How can a binder grip a surface that mixes greasy side chains with charged groups and backbone polar atoms? Burying the former is favorable, but the latter need new partners when they lose their water. A STAS domain-containing protein from Nitrospirota posed this problem across a site formed by strands, helices and loops. Every structure and binding effect described here was computed, not measured.

Target sequence: MLKITKLEETQSTVVLKLEGKVTDQWAALLEGECRAFLRHGKRLLLDCAAVSFLDARAVEVLRNLPLHEVTLIGAPDFVTELLQTGGRS

Starting nanobody: QVQLQESGGGLVQAGGSLRLSCAASGSIESVHDMGWYRQAPGKEREFVAAINIFGLTDYRDSVKGRFTISRDNAKNTVYLQMNSLKPEDTAVYYCAAIVLTRGGYGDYWGQGTQVTVSS

Backbone model:
Amino acid sequence: MLKITKLEETQSTVVLKLEGKVTDQWAALLEGECRAFLRHGKRLLLDCAAVSFLDARAVEVLRNLPLHEVTLIGAPDFVTELLQTGGRS
Amino acid sequence: QVQLQESGGGLVQAGGSLRLSCAASGSIESVHDMGWYRQAPGKEREFVAAINIFGLTDYRDSVKGRFTISRDNAKNTVYLQMNSLKPEDTAVYYCAAIVLTRGGYGDYWGQGTQVTVSS
């Protein structure tokens, strides 16, 4: 189960904390939430420190977010490895 | 205090190449996303290229295939290799980065470097 919490919002920036497992339907939910904030013209910081699992769909979603509008912060080592390799090593 | 310093701009003829560098310095715990933006006189600043801490890259469509972004994490430095330059690439190029300091994450900008492409 994925929990998404808005930690901070300014005129230009939103910080979302991600907690738990990002799989299948939760990956799609995450993508939809990100696009909604981006449609409002804000830069999005995704705090990944409490993410415990990413499946292949979640890895693809995170790797394909627009890099000039979305920044991933706080990633634990296993998340970093998955995002660097695309889950294919 | 975080400073971003661009270098490598200049005057070049159409079809030529330039390599921009941007080094981040100061009280830095880590440098996350780094990127390049540009602004021509009388126009809005526009995105050019970005690279995140995982090594993923993104480009403005009009520079894709001609420009290459890369980074050296040991030096907190981002580079932009610009090939096949066109007069429409003429602009001030700004480096930007998301940087973690003791005060948290912040969005920092350099002062810019001029790139002029003559026909």

Residues are numbered sequentially along each chain, not by an antibody scheme. Mutated residues belong to the nanobody, and the partners they touched belong to the target. The starting nanobody served as the initial running best.

The first design put phenylalanine in place of Tyr105, a CDR3 residue resting against the target's Ile73. Should this mutation be made, the prediction ran, recognition would deteriorate. No reliable complex emerged to show what the hydroxyl had contributed, and the tyrosine stayed.

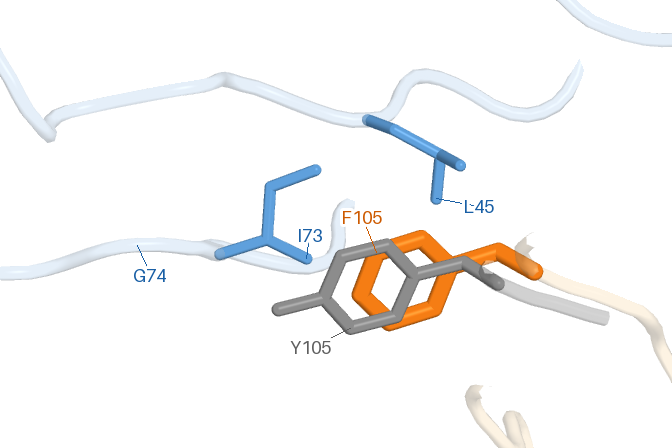
Phenylalanine (orange) in place of Tyr105 (gray), with target Leu45, Ile73 and Gly74 (blue). Here and below, any dashes link polar atoms that lie close in one sampled model; the text counts only contacts that most of the models share.

Next came leucine in place of His32, threonine in place of Asp33 and methionine in place of Thr57. His32 had touched Ile73, Asp33 had formed a salt bridge with Arg43 and a hydrogen bond with Thr71, and Thr57 had grazed Leu67. Relative to the running best, the predicted interaction was weaker. The new contacts were uncertain; losing the aspartate's polar bonds was one possible cause.

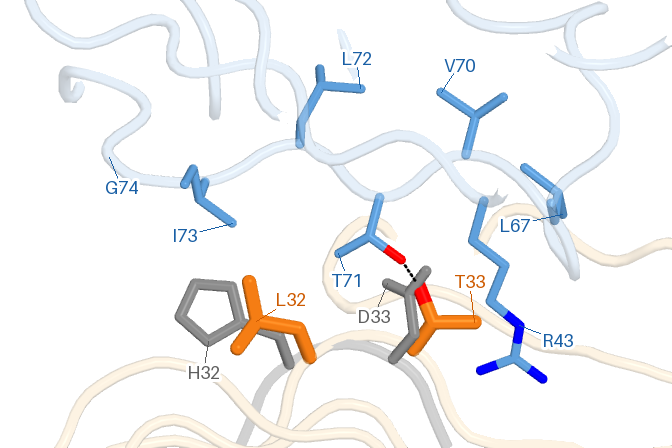
Threonine and leucine in place of Asp33 and His32, with target Arg43, Thr71 and Ile73.

Serine was tried in place of Phe54, whose CDR2 ring lay among Leu72, Ala75, Thr80 and Leu83. The modelled interaction suffered greatly. No dependable arrangement was found, but a small polar side chain presumably could not cover this largely nonpolar patch.

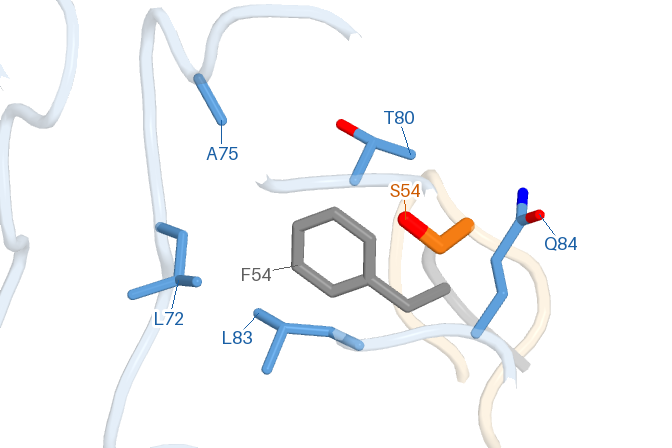
Serine in place of Phe54, with target Leu72, Ala75, Thr80 and Leu83.

Glycine in place of His32 removed the CDR1 side chain that met Ile73. Predicted binding afterward was far weaker. The nanobody could not be placed reliably, perhaps because this sequence offered nothing to offset the lost contact.

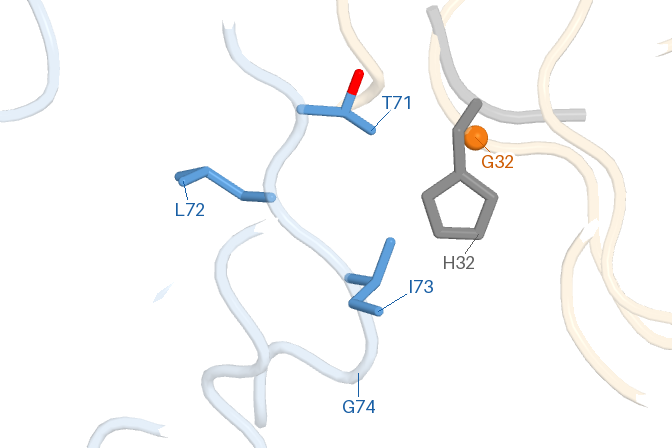
Glycine in place of His32, with target Thr71, Leu72 and Ile73.

Tryptophan in place of Tyr105 enlarged the ring beside Ile73. With this mutation, recognition was expected to deteriorate sharply. The indole's position was unresolved, though its bulk may have been hard to accommodate.

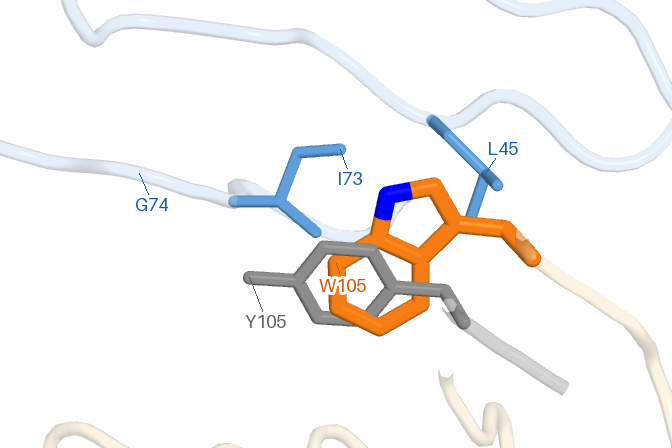
Tryptophan in place of Tyr105, with target Leu45, Ile73 and Gly74.

Another design put leucine in place of both His32 and Phe54, and tyrosine in place of Leu56. The old residues had touched Ile73, the Leu83 patch and Arg63, respectively. The computed interaction was much weaker than that of the running best. With no trustworthy structure, the loss could not be assigned to one mutation.

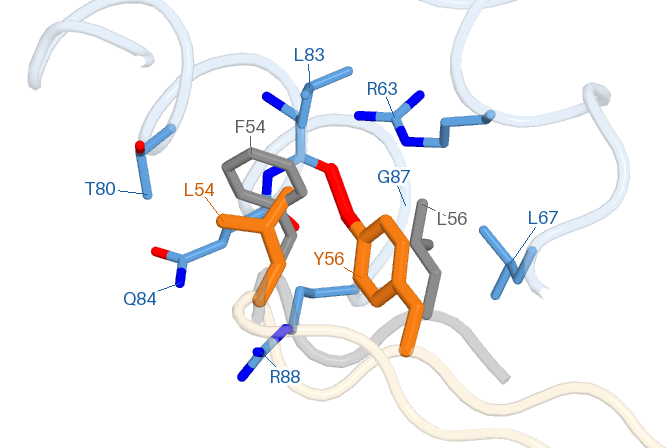
Leucine and tyrosine in place of Phe54 and Leu56, with target Arg63, Leu67 and Leu83.

The same leucines in place of His32 and Phe54 were then combined with valine in place of Ile98, which had leaned on Arg43 and Thr71. The predicted interaction suffered badly. Its geometry was unclear, but trading two rings and an isoleucine for smaller groups may have left gaps.

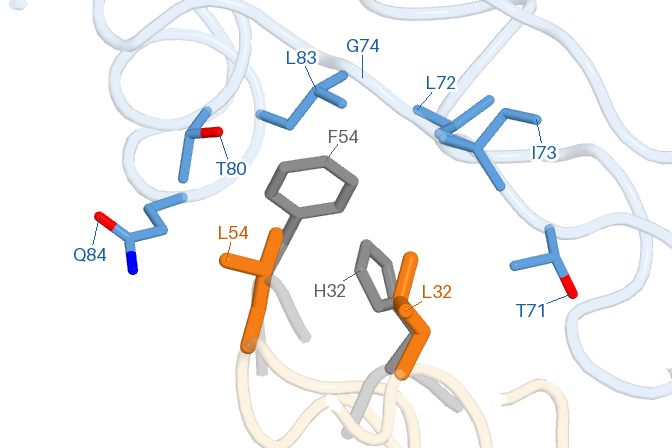
Leucines in place of Phe54 and His32, with target Ile73, Thr80 and Leu83.

Glycine in place of Asp33, valine in place of Ile98 and tryptophan in place of Tyr105 altered the partners of Arg43, Thr71 and Ile73. Binding after these mutations was computed to be far weaker. No new contacts could be trusted, although glycine necessarily gave up the aspartate's side-chain bonds.

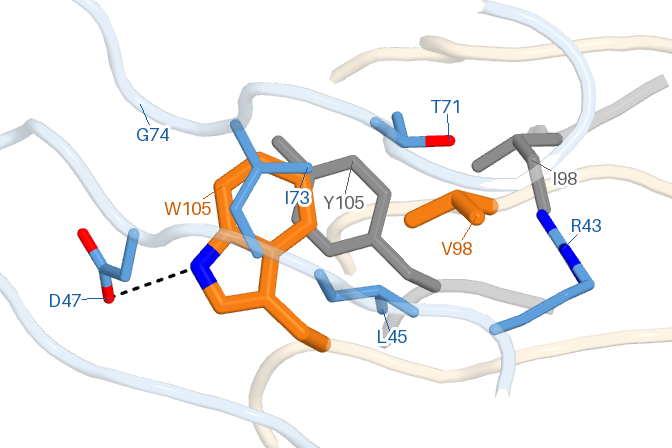
Valine and tryptophan in place of Ile98 and Tyr105, with target Arg43, Thr71 and Ile73.

The next design carried tyrosine in place of Phe54, leucine in place of Ile98 and glutamine in place of Tyr105, changing residues that met the Leu83 patch, Arg43, Thr71 and Ile73. Were all three made, predicted recognition would deteriorate severely. The complex was poorly defined; bringing polar groups to nonpolar surfaces was a plausible cost.

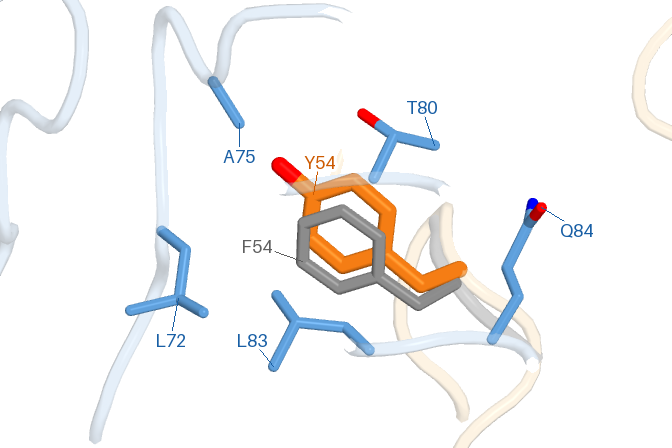
Tyrosine in place of Phe54, with target Leu72, Ala75, Thr80 and Leu83.

Leucine in place of Ala50 enlarged a side chain that sat against Leu67. Relative to the running best, this made the modelled interaction far weaker. No convincing fit remained, suggesting room for little more than a methyl group.

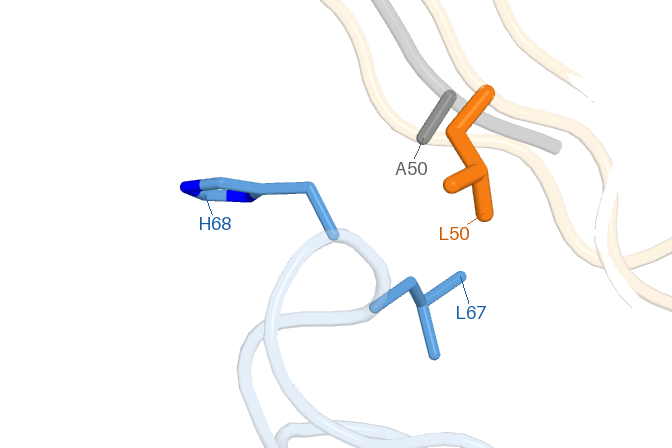
Leucine in place of Ala50, with target Leu67 and His68.

Asparagine in place of Leu56, threonine in place of Ile98 and arginine in place of Tyr105 made the neighbors of Arg63, Arg43, Thr71 and Ile73 more polar. The interaction was predicted to suffer heavily. Contacts were indeterminate, but the loss of hydrophobic surface may have contributed.

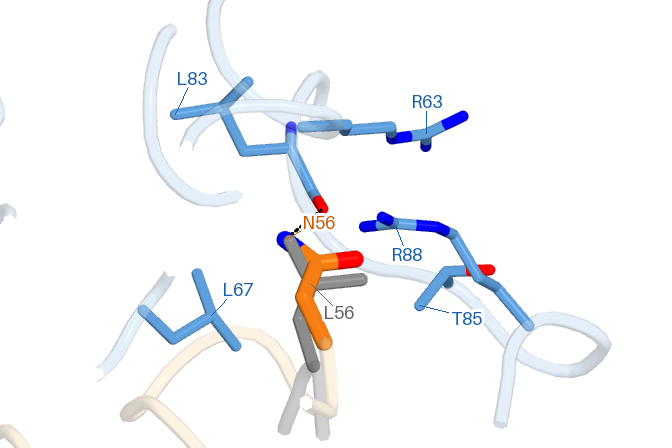
Asparagine in place of Leu56, with target Arg63, Leu67 and Leu83.

Proline was then tried in place of Leu56, the neighbor of Arg63. Expected binding was much weaker. The model settled on no clear complex; proline, which restricts the backbone and lacks an amide hydrogen, may have distorted CDR2.

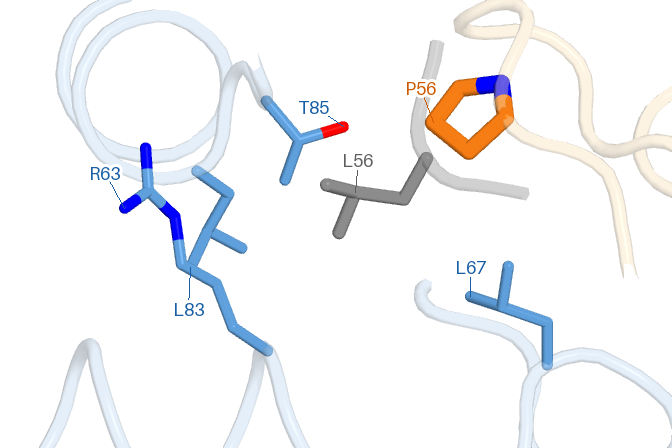
Proline in place of Leu56, with target Arg63, Leu67 and Leu83.

Tyrosine in place of Leu56, this time alone, brought a ring to the same position beside Arg63. Should it be introduced, modelled recognition would deteriorate greatly. Its placement was uncertain, but a long, rigid phenol probably fitted less well than a compact, branched hydrocarbon. The starting nanobody remained the running best.

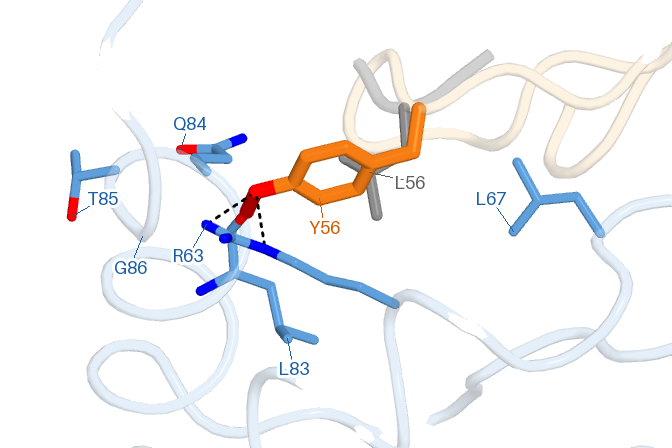
Tyrosine in place of Leu56, with target Arg63, Leu67, Leu83 and Gln84.

A further design combined glycine in place of His32, asparagine in place of Asp33 and phenylalanine in place of Tyr105. Both old rings had touched Ile73, while the aspartate had bonded to Arg43 and Thr71. Relative to the running best, the predicted interaction was far stronger, and all three mutations were carried forward.

Asn33 lacked the salt bridge but formed hydrogen bonds to the target backbone at Leu67 and Val70, and bonded to Thr71 through both side chain and backbone. Gly32 lightly brushed Thr71, Leu72 and Ile73, while Phe105 lay against Thr13, Val15 and Leu45. Elsewhere, the nanobody's Ser30 bonded to the backbone of Gly74, its Ile53 met Leu72, its Phe54 exchanged Ala75 and Thr80 for Arg63, and its Ala50 left Leu67.

An amide can donate hydrogen bonds to backbone carbonyls, as a carboxylate cannot, which may explain the gain. Yet asparagine was never tried alone, and each of its companions had been unfavorable singly. The three may have cooperated in a shifted fit.

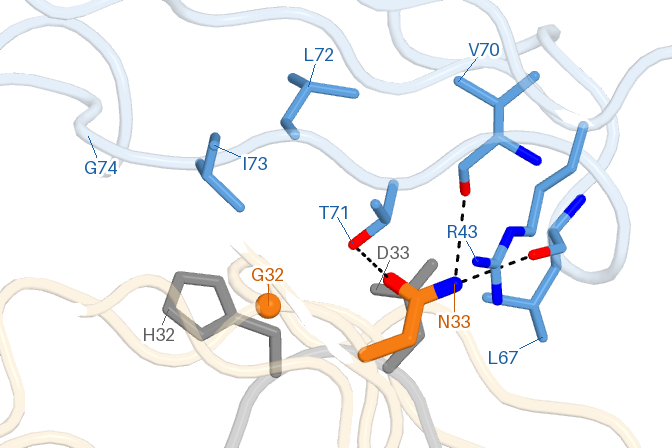
Asparagine and glycine in place of Asp33 and His32, with target Arg43, Leu67, Val70 and Thr71.

On this background, glycine was put in place of Val99, a CDR3 residue with no persistent target contact. The computed interaction benefited, and this design became the running best. Gly99 only grazed Ile73. The nanobody's Ser30 traded its bond to Gly74 for contact with Ile73, and its Asn33 lost the backbone bond to Thr71. These contacts did not readily explain the gain, though a more flexible loop may have settled more easily.

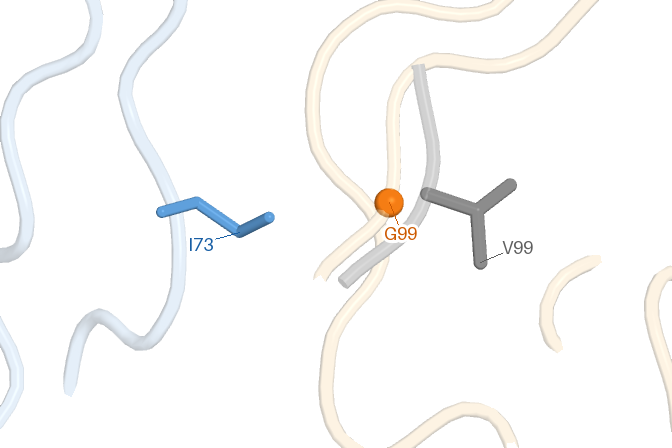
Glycine in place of Val99, with target Ile73.

Next came asparagine in place of Ser30, alanine in place of Gly32 and leucine in place of Asp107. The first two had lain by Ile73, and Asp107 had formed a salt bridge with Arg43. Predicted binding afterward was far weaker. No reliable structure emerged, leaving both the lost charge pair and crowding in CDR1 as possible causes.

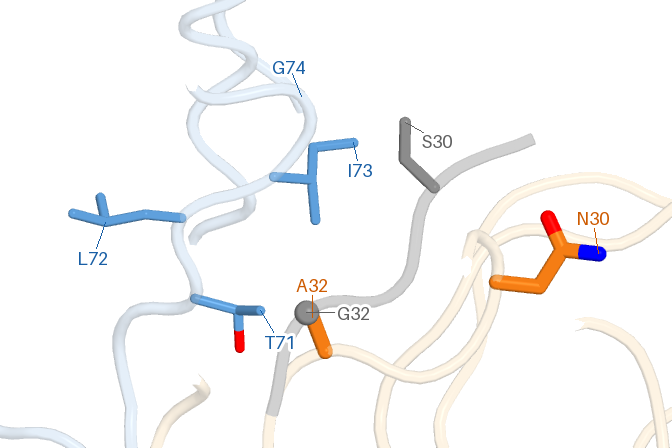
Alanine and asparagine in place of Gly32 and Ser30, with target Thr71, Ile73 and Gly74.

Asparagine was tried in place of Phe54, which now rested against Arg63, Leu83 and Gln84. With this mutation, recognition was expected to deteriorate steeply. The new contacts were unresolved, but like serine, asparagine probably could not replace the ring's broad nonpolar face.

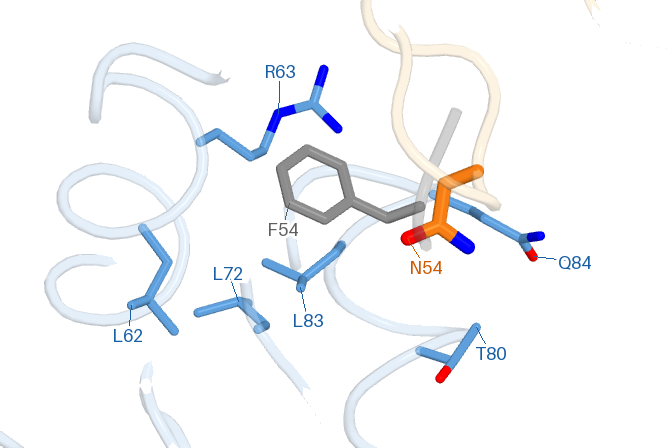
Asparagine in place of Phe54, with target Arg63, Leu83 and Gln84.

Phenylalanine in place of both Val31 and Thr57 was combined with threonine in place of Ile98. The first two had skimmed Ile73 and Leu67, respectively, while Ile98 had pressed against Thr71. Relative to the running best, the modelled interaction was much weaker. Both rings made only glancing contact, and Thr98 still met Thr71. The nanobody's Phe54 moved from Arg63 to Ala75 and Thr80, its Phe105 gained Leu44, and its Asn33 lost hydrogen bonds to Val70 and Thr71. The added packing apparently did not repay those bonds, although no single mutation could be blamed.

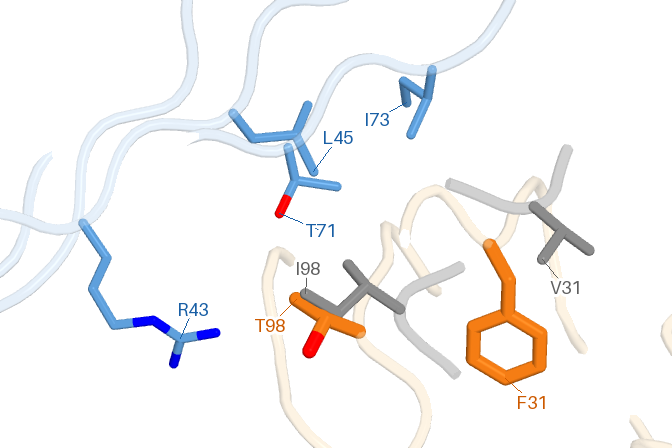
Threonine and phenylalanine in place of Ile98 and Val31, with target Arg43, Thr71 and Ile73.

The best design overall, predicted to bind far better than the start, carried glycine in place of His32, asparagine in place of Asp33, glycine in place of Val99 and phenylalanine in place of Tyr105.

Final nanobody: QVQLQESGGGLVQAGGSLRLSCAASGSIESVGNMGWYRQAPGKEREFVAAINIFGLTDYRDSVKGRFTISRDNAKNTVYLQMNSLKPEDTAVYYCAAIGLTRGGFGDYWGQGTQVTVSS

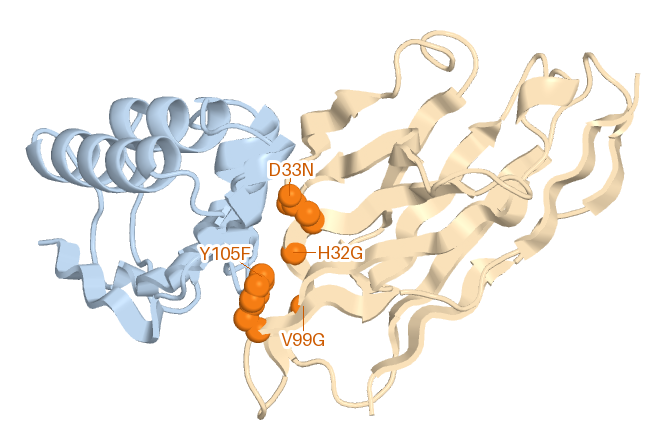
The final complex, with the target pale blue, the nanobody pale orange and side chains that differ from the start as orange spheres.

The predictions favored a binder that offered hydrogen bonds to the target's backbone and surrounded them with closely fitted packing. Its Asn33 supplied an amide for Leu67, Val70 and Thr71, in combination with a minimal Gly32 and a nonpolar Phe105 against Thr13 and Leu45; Gly99 added a further benefit. The binder's aromatic Phe54 covered Arg63, Leu83 and Gln84, and its aliphatic Leu56, Ile98 and Leu100 met Leu67, Thr71 and Ile73, respectively. Its acidic Asp58 and Asp107 paired with His68 and Arg43, though neither was tested alone.

The predictions disfavored small polar residues at binder position 54 and, in the starting background, leucine at 50, proline or tyrosine at 56 and tryptophan at 105. They also argued against introducing Gly32 or Phe105 singly, since these were favored only together with Asn33.